# Side-chain changes in a nanobody designed against a *Mitsuokella multacida* cation transporter

The target was a cation transporter from *Mitsuokella multacida*, or possibly one domain of it.

Target sequence: MRALFASGKVPELPAAAGAREEVLPSGAEVETIPVPEPHAERKPAPAAETLPQRSYRIEVDCANCANLMEQAANKVDGVKHAAINFMMQEMKVEFERDADQQSVMERVREACKKIEDDCEIYI

Starting nanobody, numbered sequentially rather than by an antibody scheme: QVQLVESGGGLVQAGGSLRLSCTASGRVSDINLMAWFRQAPGKEREFLATVFLKKGNTYYMDSVKGRFTISRDKGKNTVYLQMDSLKPEDTAVYYCTARLRRGPFAFYWGQGTQVTVSS

A model of the two together, with the target as the first chain:
């Protein structure tokens, strides 16, 4: 058994200091590189790109709770489609045409807090 | 405002183990979660595991569940990634990340530490 063992420490990559890699205000549209999902499903067709959509920072520390919050968000009037990315702590919401996005999101947050009262959505 | 320093990377033979550490400094009381990502050459950055600092609960990607364990030193701003049963496919630069409660939607990243698994 031979191990190709260098010193106890591998040289670290030269890095731009620990600056923030990306900064997105809550409610901003997101165009980030996707994190691979273990069970990737086909995304909805882009025909809905004419509808406004936004991403929101969230806090939820239970994956099952996040699934229930997503389901609840999809039932709110004015929401065409909502998806939670638990790993990124993010909710993406596609709004119905003419929806008052602020009012809709306040109702989304209320619905989510009924499921998990210590969750948060930063509108 | 938060700095993250990883350590513990190195060269290890397949089937071996390695423990990574990440120490946060600066405004550490505002940290909501800390997580580990990795990036192999020519591949996209991959999420591995997270720990939520308030309750201490964890979440793992299926690809590492059972082999990798994230943990923390309560009261110290240090998070660990214990990596067991390492495979050549685990060769990558490993990054520690932190997300703050409130404030801008941003991750803080460390400089990364190289892990190389030889067969």
């Amino acid at each position: 058994m031979r191990a190709l063992f260098a010193s106890g420490k591998v040289p670290e990559l030269p890095a731009a200091a620990g600056a923030r890699e990306e900064v997105l205000p809550s409610g901003a549209e997101v165009e980030t590189i996707p994190v691979p999902e273990p069970h990737a499903e086909r995304k909805p067709a882009p025909a809905a790109e004419t509808l406004p959509q936004r991403s929101y920072r969230i806090e939820v520390d239970c994956a099952n709770c996040a699934n229930l919050m997503e389901q609840a968000a999809n039932k709110v009037d004015g929401v065409k489609h909502a998806a939670i990315n638990f790993m990124m702590q993010e909710m993406k919401v596609e709004f119905e045409r003419d929806a008052d996005q602020q009012s809709v999101m306040e109702r989304v947050r209320e619905a989510c807090k009924k499921i998990e009262d210590d969750c948060e959505i930063y509108i | 405002q938060v700095q993250l320093v990883e350590s513990g990377g190195g060269l290890v033979q397949a089937g071996g183990s390695l423990r990574l550490s990440c120490t946060a400094s600066g405004r550490v009381s505002d940290i909501n979660l800390m997580a580990w990502f990795r990036q192999a050459p020519g591949k996209e950055r991959e999420f591995l595991a997270t720990v939520f600092l308030k309750k201490g609960n964890t979440y793992y990607m299926d690809s590492v569940k059972g082999r990798f364990t994230i943990s923390r030193d309560k009261g110290k701003n240090t998070v660990y990634l214990q990596m067991d049963s390492l495979k050549p496919e685990d060769t990558a630069v490993y990054y520690c990340t932190a997300r703050l409660r409130r404030g801008p939607f941003a991750f803080y990243w460390g400089q990364g530490t190289q892990v190389t698994v030889s067969s």

All structures and effects on binding reported here were predicted by computer, not measured in a laboratory.

## Candidate 1

Changing the binder's asparagine 57 to proline and arginine 99 to threonine lowered predicted affinity. In the parent sequence, Asn57 in CDR2 and Arg99 in CDR3 had hydrogen-bonded to the backbone of target Asp61 and Met88, respectively. The candidate could not be positioned reliably, and neither change could be blamed alone.

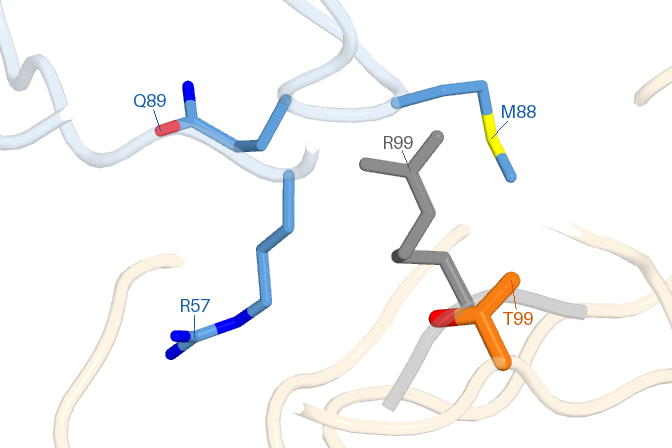
Arginine 99 to threonine near target Arg57, Met88 and Gln89, with the old side chain gray, the new one orange and the target blue. Dashes in these pictures mark polar contacts in a single prediction; the discussion ignores those that don't recur across predictions.

## Candidate 2

Predicted affinity fell when phenylalanine 52 was changed to asparagine. This CDR2 ring had rested against target Asp61, Phe86 and Gln89. No dependable binding position emerged, perhaps because a small polar amide could not cover the same surface.

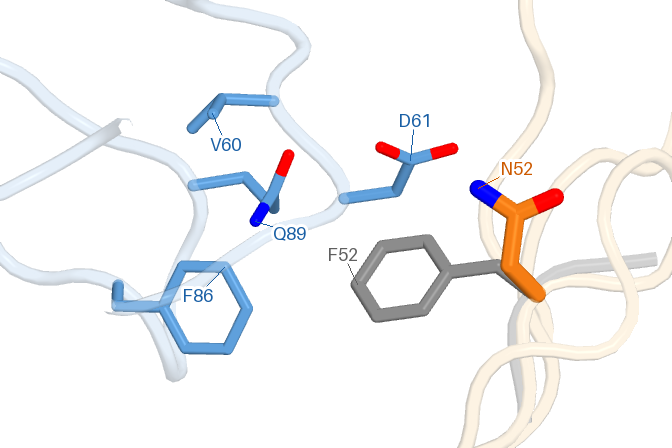
Phenylalanine 52 to asparagine, overlaid on the parent pose, with target Asp61, Phe86 and Gln89.

## Candidate 3

Changing phenylalanine 52 to arginine was expected to hurt, and it left the binder's placement uncertain. A positive charge near target Asp61 apparently could not replace the ring's packing against target Phe86 and its neighbors.

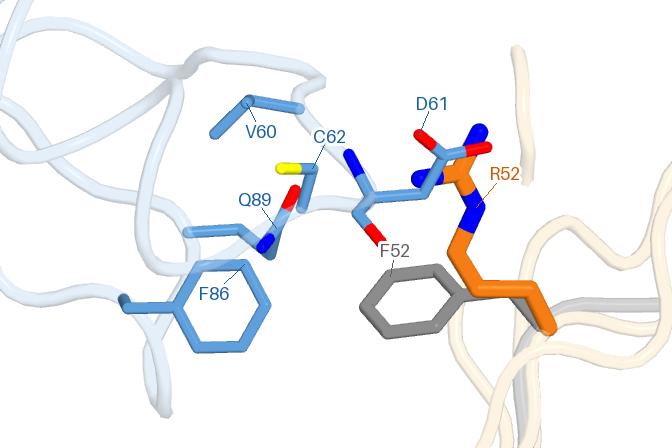
Phenylalanine 52 to arginine, overlaid on the parent pose, with target Asp61, Phe86 and Gln89.

## Candidate 4

Leucine 33 to asparagine, together with asparagine 57 to alanine, left predicted affinity about level, and neither was kept. In CDR1, Asn33 only grazed target Gln89, against which leucine had packed. Ala57 exchanged the hydrogen bond to target Asp61 for simple contact. The binder shifted, and its Pro104 backbone gained a hydrogen bond to target Arg57, possibly offsetting these losses.

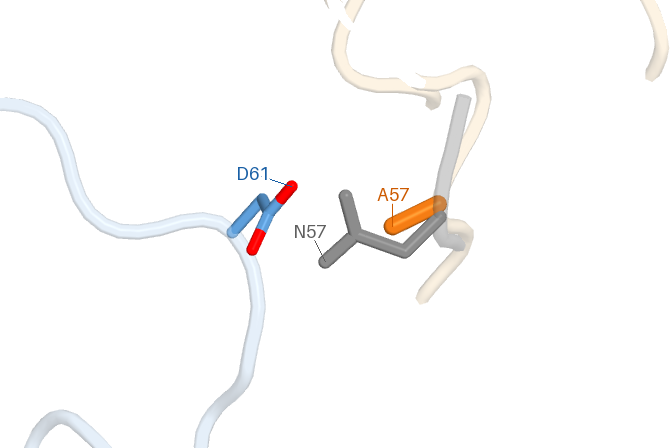
Asparagine 57 to alanine beside target Asp61, with the parent overlaid on the new pose.

## Candidate 5

With asparagine 57 changed to isoleucine and phenylalanine 105 to tyrosine, predicted affinity dropped. Isoleucine could not reproduce the side-chain hydrogen bond to target Asp61, while tyrosine added a hydroxyl to a CDR3 ring that had lain against target Leu24, Arg57 and Glu90. Without a trustworthy model of the complex, the cause remained unresolved.

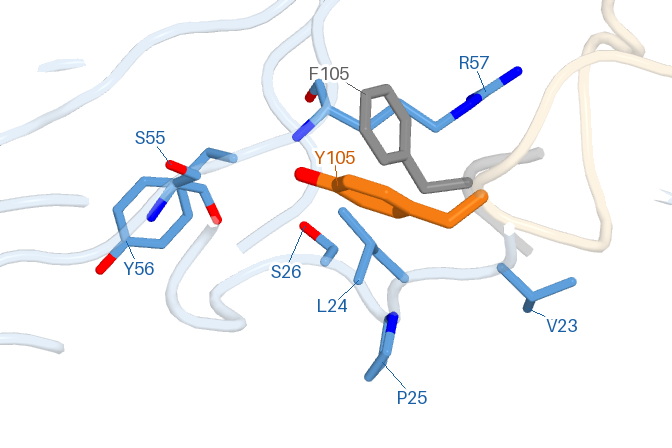
Phenylalanine 105 to tyrosine, overlaid on the parent pose, with target Leu24, Pro25 and Arg57.

## Candidate 6

Changing asparagine 32 to tyrosine raised predicted affinity, and this candidate became the parent sequence. The CDR1 asparagine had scarcely reached target Glu59. Tyrosine lay against that residue and hydrogen-bonded to the backbone of target Val60 and Asp61, suggesting that a long, polar-tipped ring suited the gap. As the binder shifted, its Tyr59 gained a hydrogen bond to the target Ala63 backbone, although its Lys55 lost a salt bridge to target Asp118.

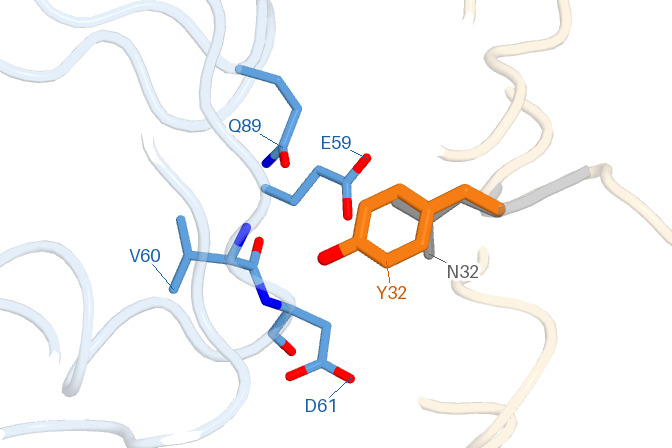
Asparagine 32 to tyrosine near target Glu59, Val60 and Asp61, with the parent overlaid on the new pose.

## Candidate 7

Lysine 55 to arginine, in CDR2, was expected to help and was carried forward. Lysine had formed a salt bridge with target Asp61 alone, whereas arginine also engaged target Glu116 and Asp118. Its broad guanidinium group probably spanned this acidic cluster better, outweighing a lost salt bridge between binder Arg101 and target Glu59.

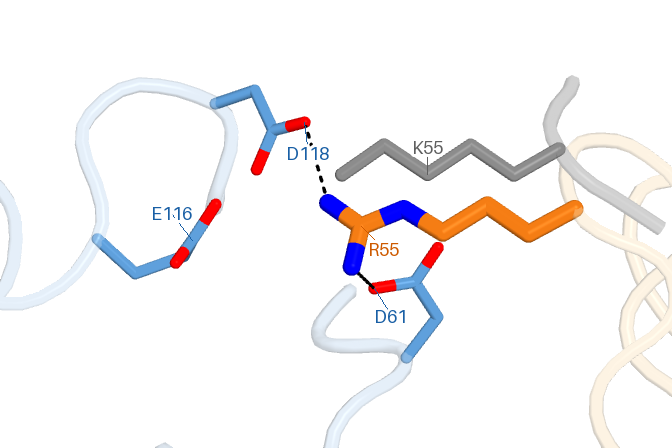
Lysine 55 to arginine among target Asp61, Glu116 and Asp118.

## Candidate 8

Predicted affinity fell sharply after arginine 99 was changed to glutamate and leucine 100 to asparagine. Arg99 had sat near the like charge of target Arg57, but reversing its charge produced no lasting contact and removed its hydrogen bond to target Met88. Position 100 lost its backbone hydrogen bond to target Arg57, and binder Arg102 left target Tyr122, suggesting a wider disturbance of CDR3.

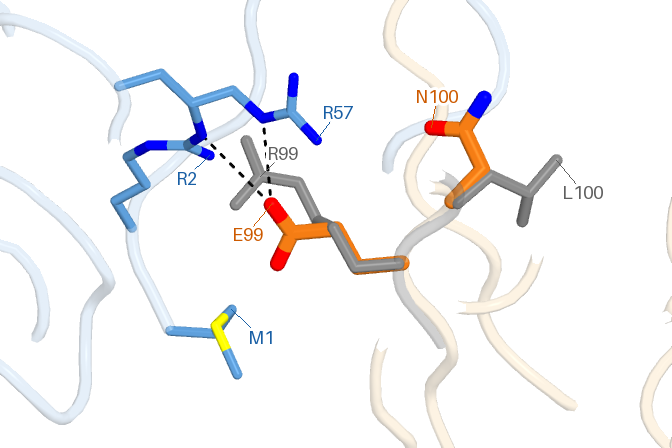
Arginine 99 to glutamate and leucine 100 to asparagine, with target Arg57 and the parent overlaid on the new pose.

## Candidate 9

Arginine 99 to leucine and arginine 102 to glycine together raised predicted affinity, giving a new parent sequence. Leu99 nestled against target Arg57 and Gln89, plausibly replacing charge repulsion with nonpolar contact. Gly102 retained the backbone hydrogen bond to target Glu59 and replaced arginine's packing against target Tyr122 with another backbone hydrogen bond. Binder Phe105 lost several contacts in the accompanying shift. The two contributions could not be separated.

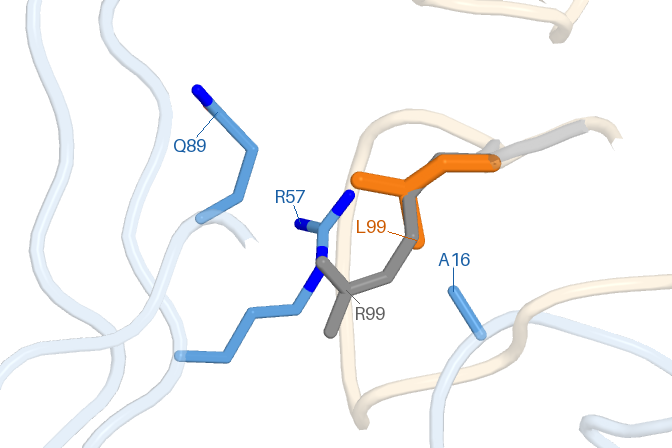
Arginine 99 to leucine near target Arg57 and Gln89, with the parent overlaid on the new pose.

## Candidate 10

The combination of arginine 101 to glutamate and phenylalanine 107 to isoleucine was expected to hurt. Glu101 placed a negative charge near target Glu59, which arginine had lightly touched. Ile107 made a backbone hydrogen bond with target Glu22 but gave up the ring's contact with target Met88. Repulsion, poorer packing or the loss of binder Lys54's salt bridge to target Asp118 could each have contributed.

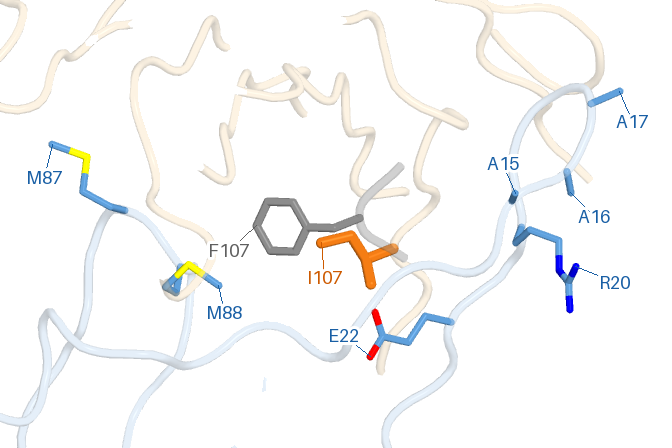
Phenylalanine 107 to isoleucine near target Glu22, Met87 and Met88.

## Candidate 11

Predicted affinity rose with asparagine 57 to arginine and alanine 106 to glycine, and both entered the parent sequence. Binder Arg57 lay along target Asp61, forming a salt bridge in place of asparagine's hydrogen bond. Gly106 merely brushed target Glu22 and Val23, where alanine had lacked stable contact. Binder Arg55 regained salt bridges to target Glu116 and Asp118, missing in the preceding parent, although it and Tyr59 lost hydrogen bonds to the target backbone. Better charge pairing was a plausible explanation, but neither change was tested alone.

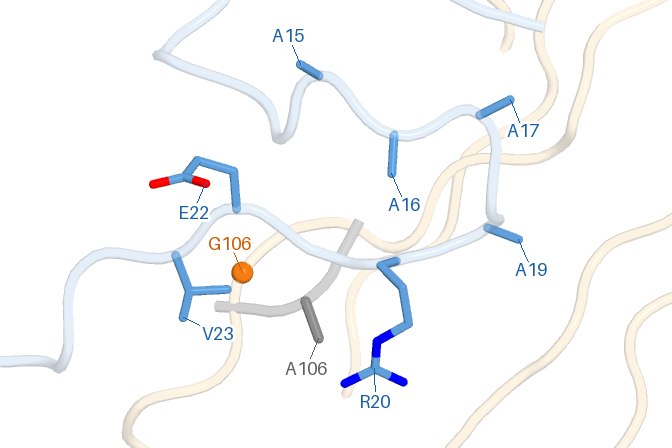
Alanine 106 to glycine near target Glu22 and Val23.

## Candidate 12

Changing tyrosine 32 to lysine and phenylalanine 107 to proline caused a large fall in predicted affinity. Lys32 contacted target Ile58, Glu59 and Gln89 but lacked tyrosine's hydrogen bonds to target Val60 and Asp61, while Pro107 lost contact with target Met88. The binder adopted a different pose, suggesting that one or both rings had helped to orient it.

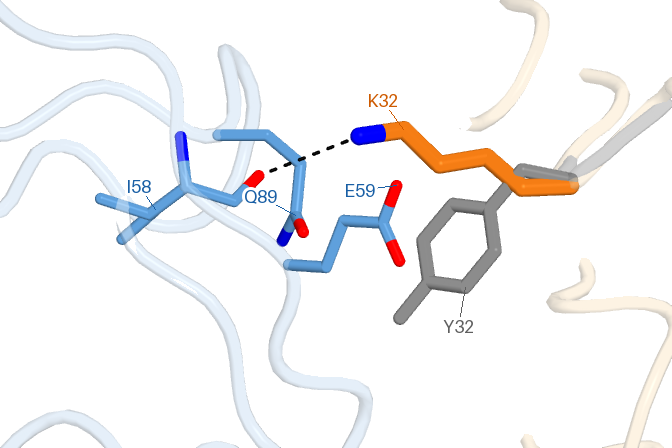
Tyrosine 32 to lysine near target Ile58, Glu59 and Gln89, with the parent overlaid on the new pose.

## Candidate 13

Methionine 34 to threonine with glycine 103 to serine was expected to make little difference, and the parent sequence was retained. Neither residue at CDR1 position 34 held a target contact. Ser103 formed a backbone hydrogen bond to target Arg57, which glycine had only skimmed, and CDR2 gained contacts. These additions did not explain the flat outcome.

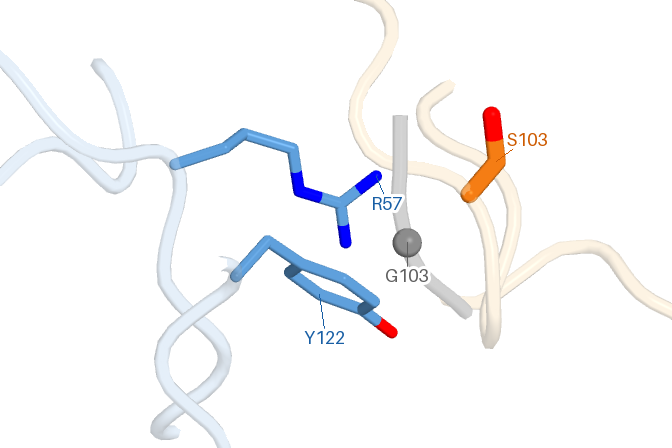
Glycine 103 to serine near target Arg57 and Tyr122, with the parent overlaid on the new pose.

## Candidate 14

Predicted affinity held steady when lysine 54 was changed to arginine, which was not kept. The CDR2 lysine had paired with target Asp118, whereas arginine found no consistent partner. That salt bridge therefore appeared dispensable, perhaps because binder Arg55 also reached Asp118.

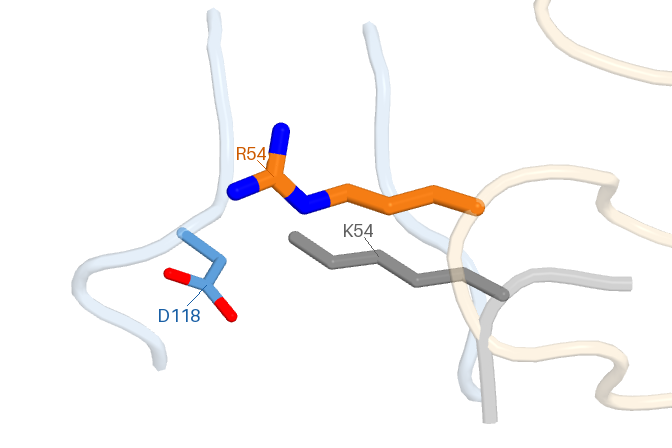
Lysine 54 to arginine near target Asp118.

## Candidate 15

Phenylalanine 52 to proline was expected to hurt severely. Proline touched target Asp61 but no longer met target Phe86 or Gln89, and the binder took up another pose. Its small ring probably left this surface uncovered and may also have constrained the CDR2 backbone.

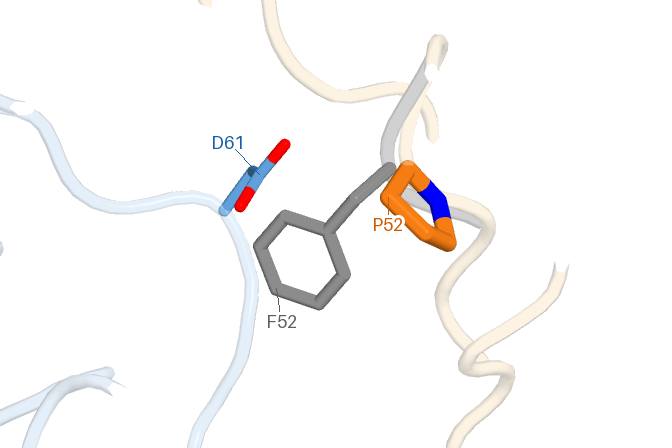
Phenylalanine 52 to proline beside target Asp61, with the parent overlaid on the new pose.

## Candidate 16

Arginine 55 to histidine and tyrosine 108 to arginine left predicted affinity essentially unchanged and were not adopted. His55 offered a hydrogen bond to target Asp61 in place of the salt bridges across the acidic cluster, and Arg108 lost tyrosine's CDR3 contact with target Glu21. Binder Tyr59 recovered its hydrogen bond to target Ala63. This gain, or the presence of binder Arg57, may have made the charge at position 55 less important.

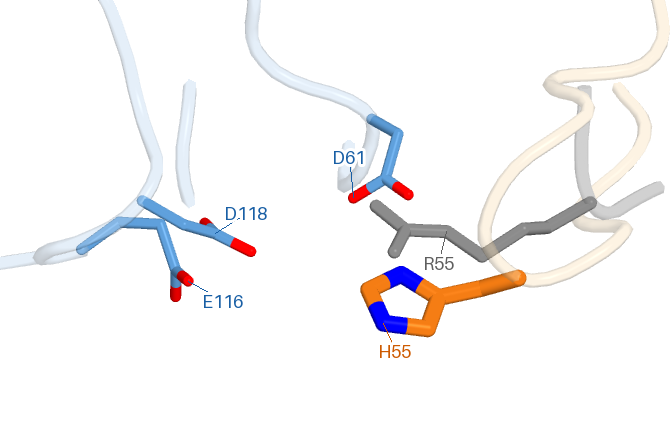
Arginine 55 to histidine among target Asp61, Glu116 and Asp118.

## Candidate 17

When phenylalanine 52 was changed to tryptophan and leucine 99 to phenylalanine, predicted affinity fell steeply. Trp52 still met target Asp61 and Phe86 and hydrogen-bonded to the target Val60 backbone, but lost target Gln89. Phe99 kept leucine's partners. Binder Tyr32 lost its hydrogen bond to target Asp61, hinting that one or both larger side chains crowded the interface.

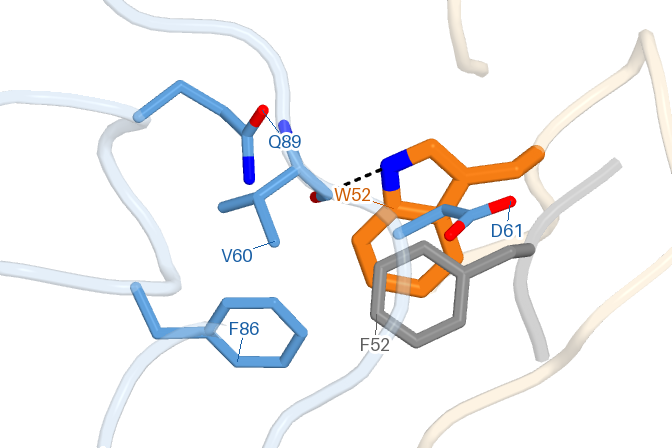
Phenylalanine 52 to tryptophan among target Val60, Asp61, Phe86 and Gln89.

## The final design and the target's preferences

Candidate 11 was the best overall, with a confidently modelled interface and predicted affinity far above that of the starting nanobody. It differed from the start at Tyr32, Arg55, Arg57, Leu99, Gly102 and Gly106.

Final sequence: QVQLVESGGGLVQAGGSLRLSCTASGRVSDIYLMAWFRQAPGKEREFLATVFLKRGRTYYMDSVKGRFTISRDKGKNTVYLQMDSLKPEDTAVYYCTALLRGGPFGFYWGQGTQVTVSS

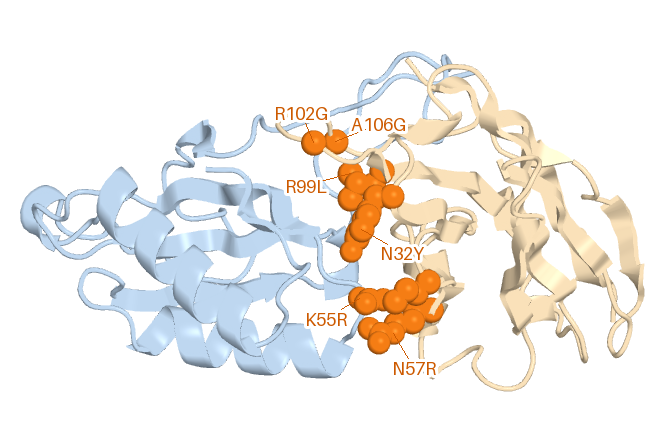
The final complex, with the target pale blue, the binder pale orange and the side chains differing from the start as orange spheres.

The predictions favored two aromatic anchors on the binder: Phe52 against target Asp61, Phe86 and Gln89, and Tyr32 reaching the backbone of target Val60 and Asp61. Around target Asp61, Glu116 and Asp118 they favored positive charge, supplied by arginines at binder positions 55 and 57, although not every salt bridge was needed. In CDR3, evidence from paired changes favored a medium-sized nonpolar residue at 99, Leu100 and Gly102 with their backbones bonded to the target, and Phe107 against target Met88. Binder Phe47 and Tyr59 covered target Met87 and Phe86 but were never varied.

The clearest change to avoid was replacement of Phe52, since every substitute tried lowered predicted affinity. Less certainly, because they came in pairs, the predictions also disfavored glutamate at binder positions 99 or 101, proline or isoleucine at 57, and removal of the aromatic rings at 32 and 107.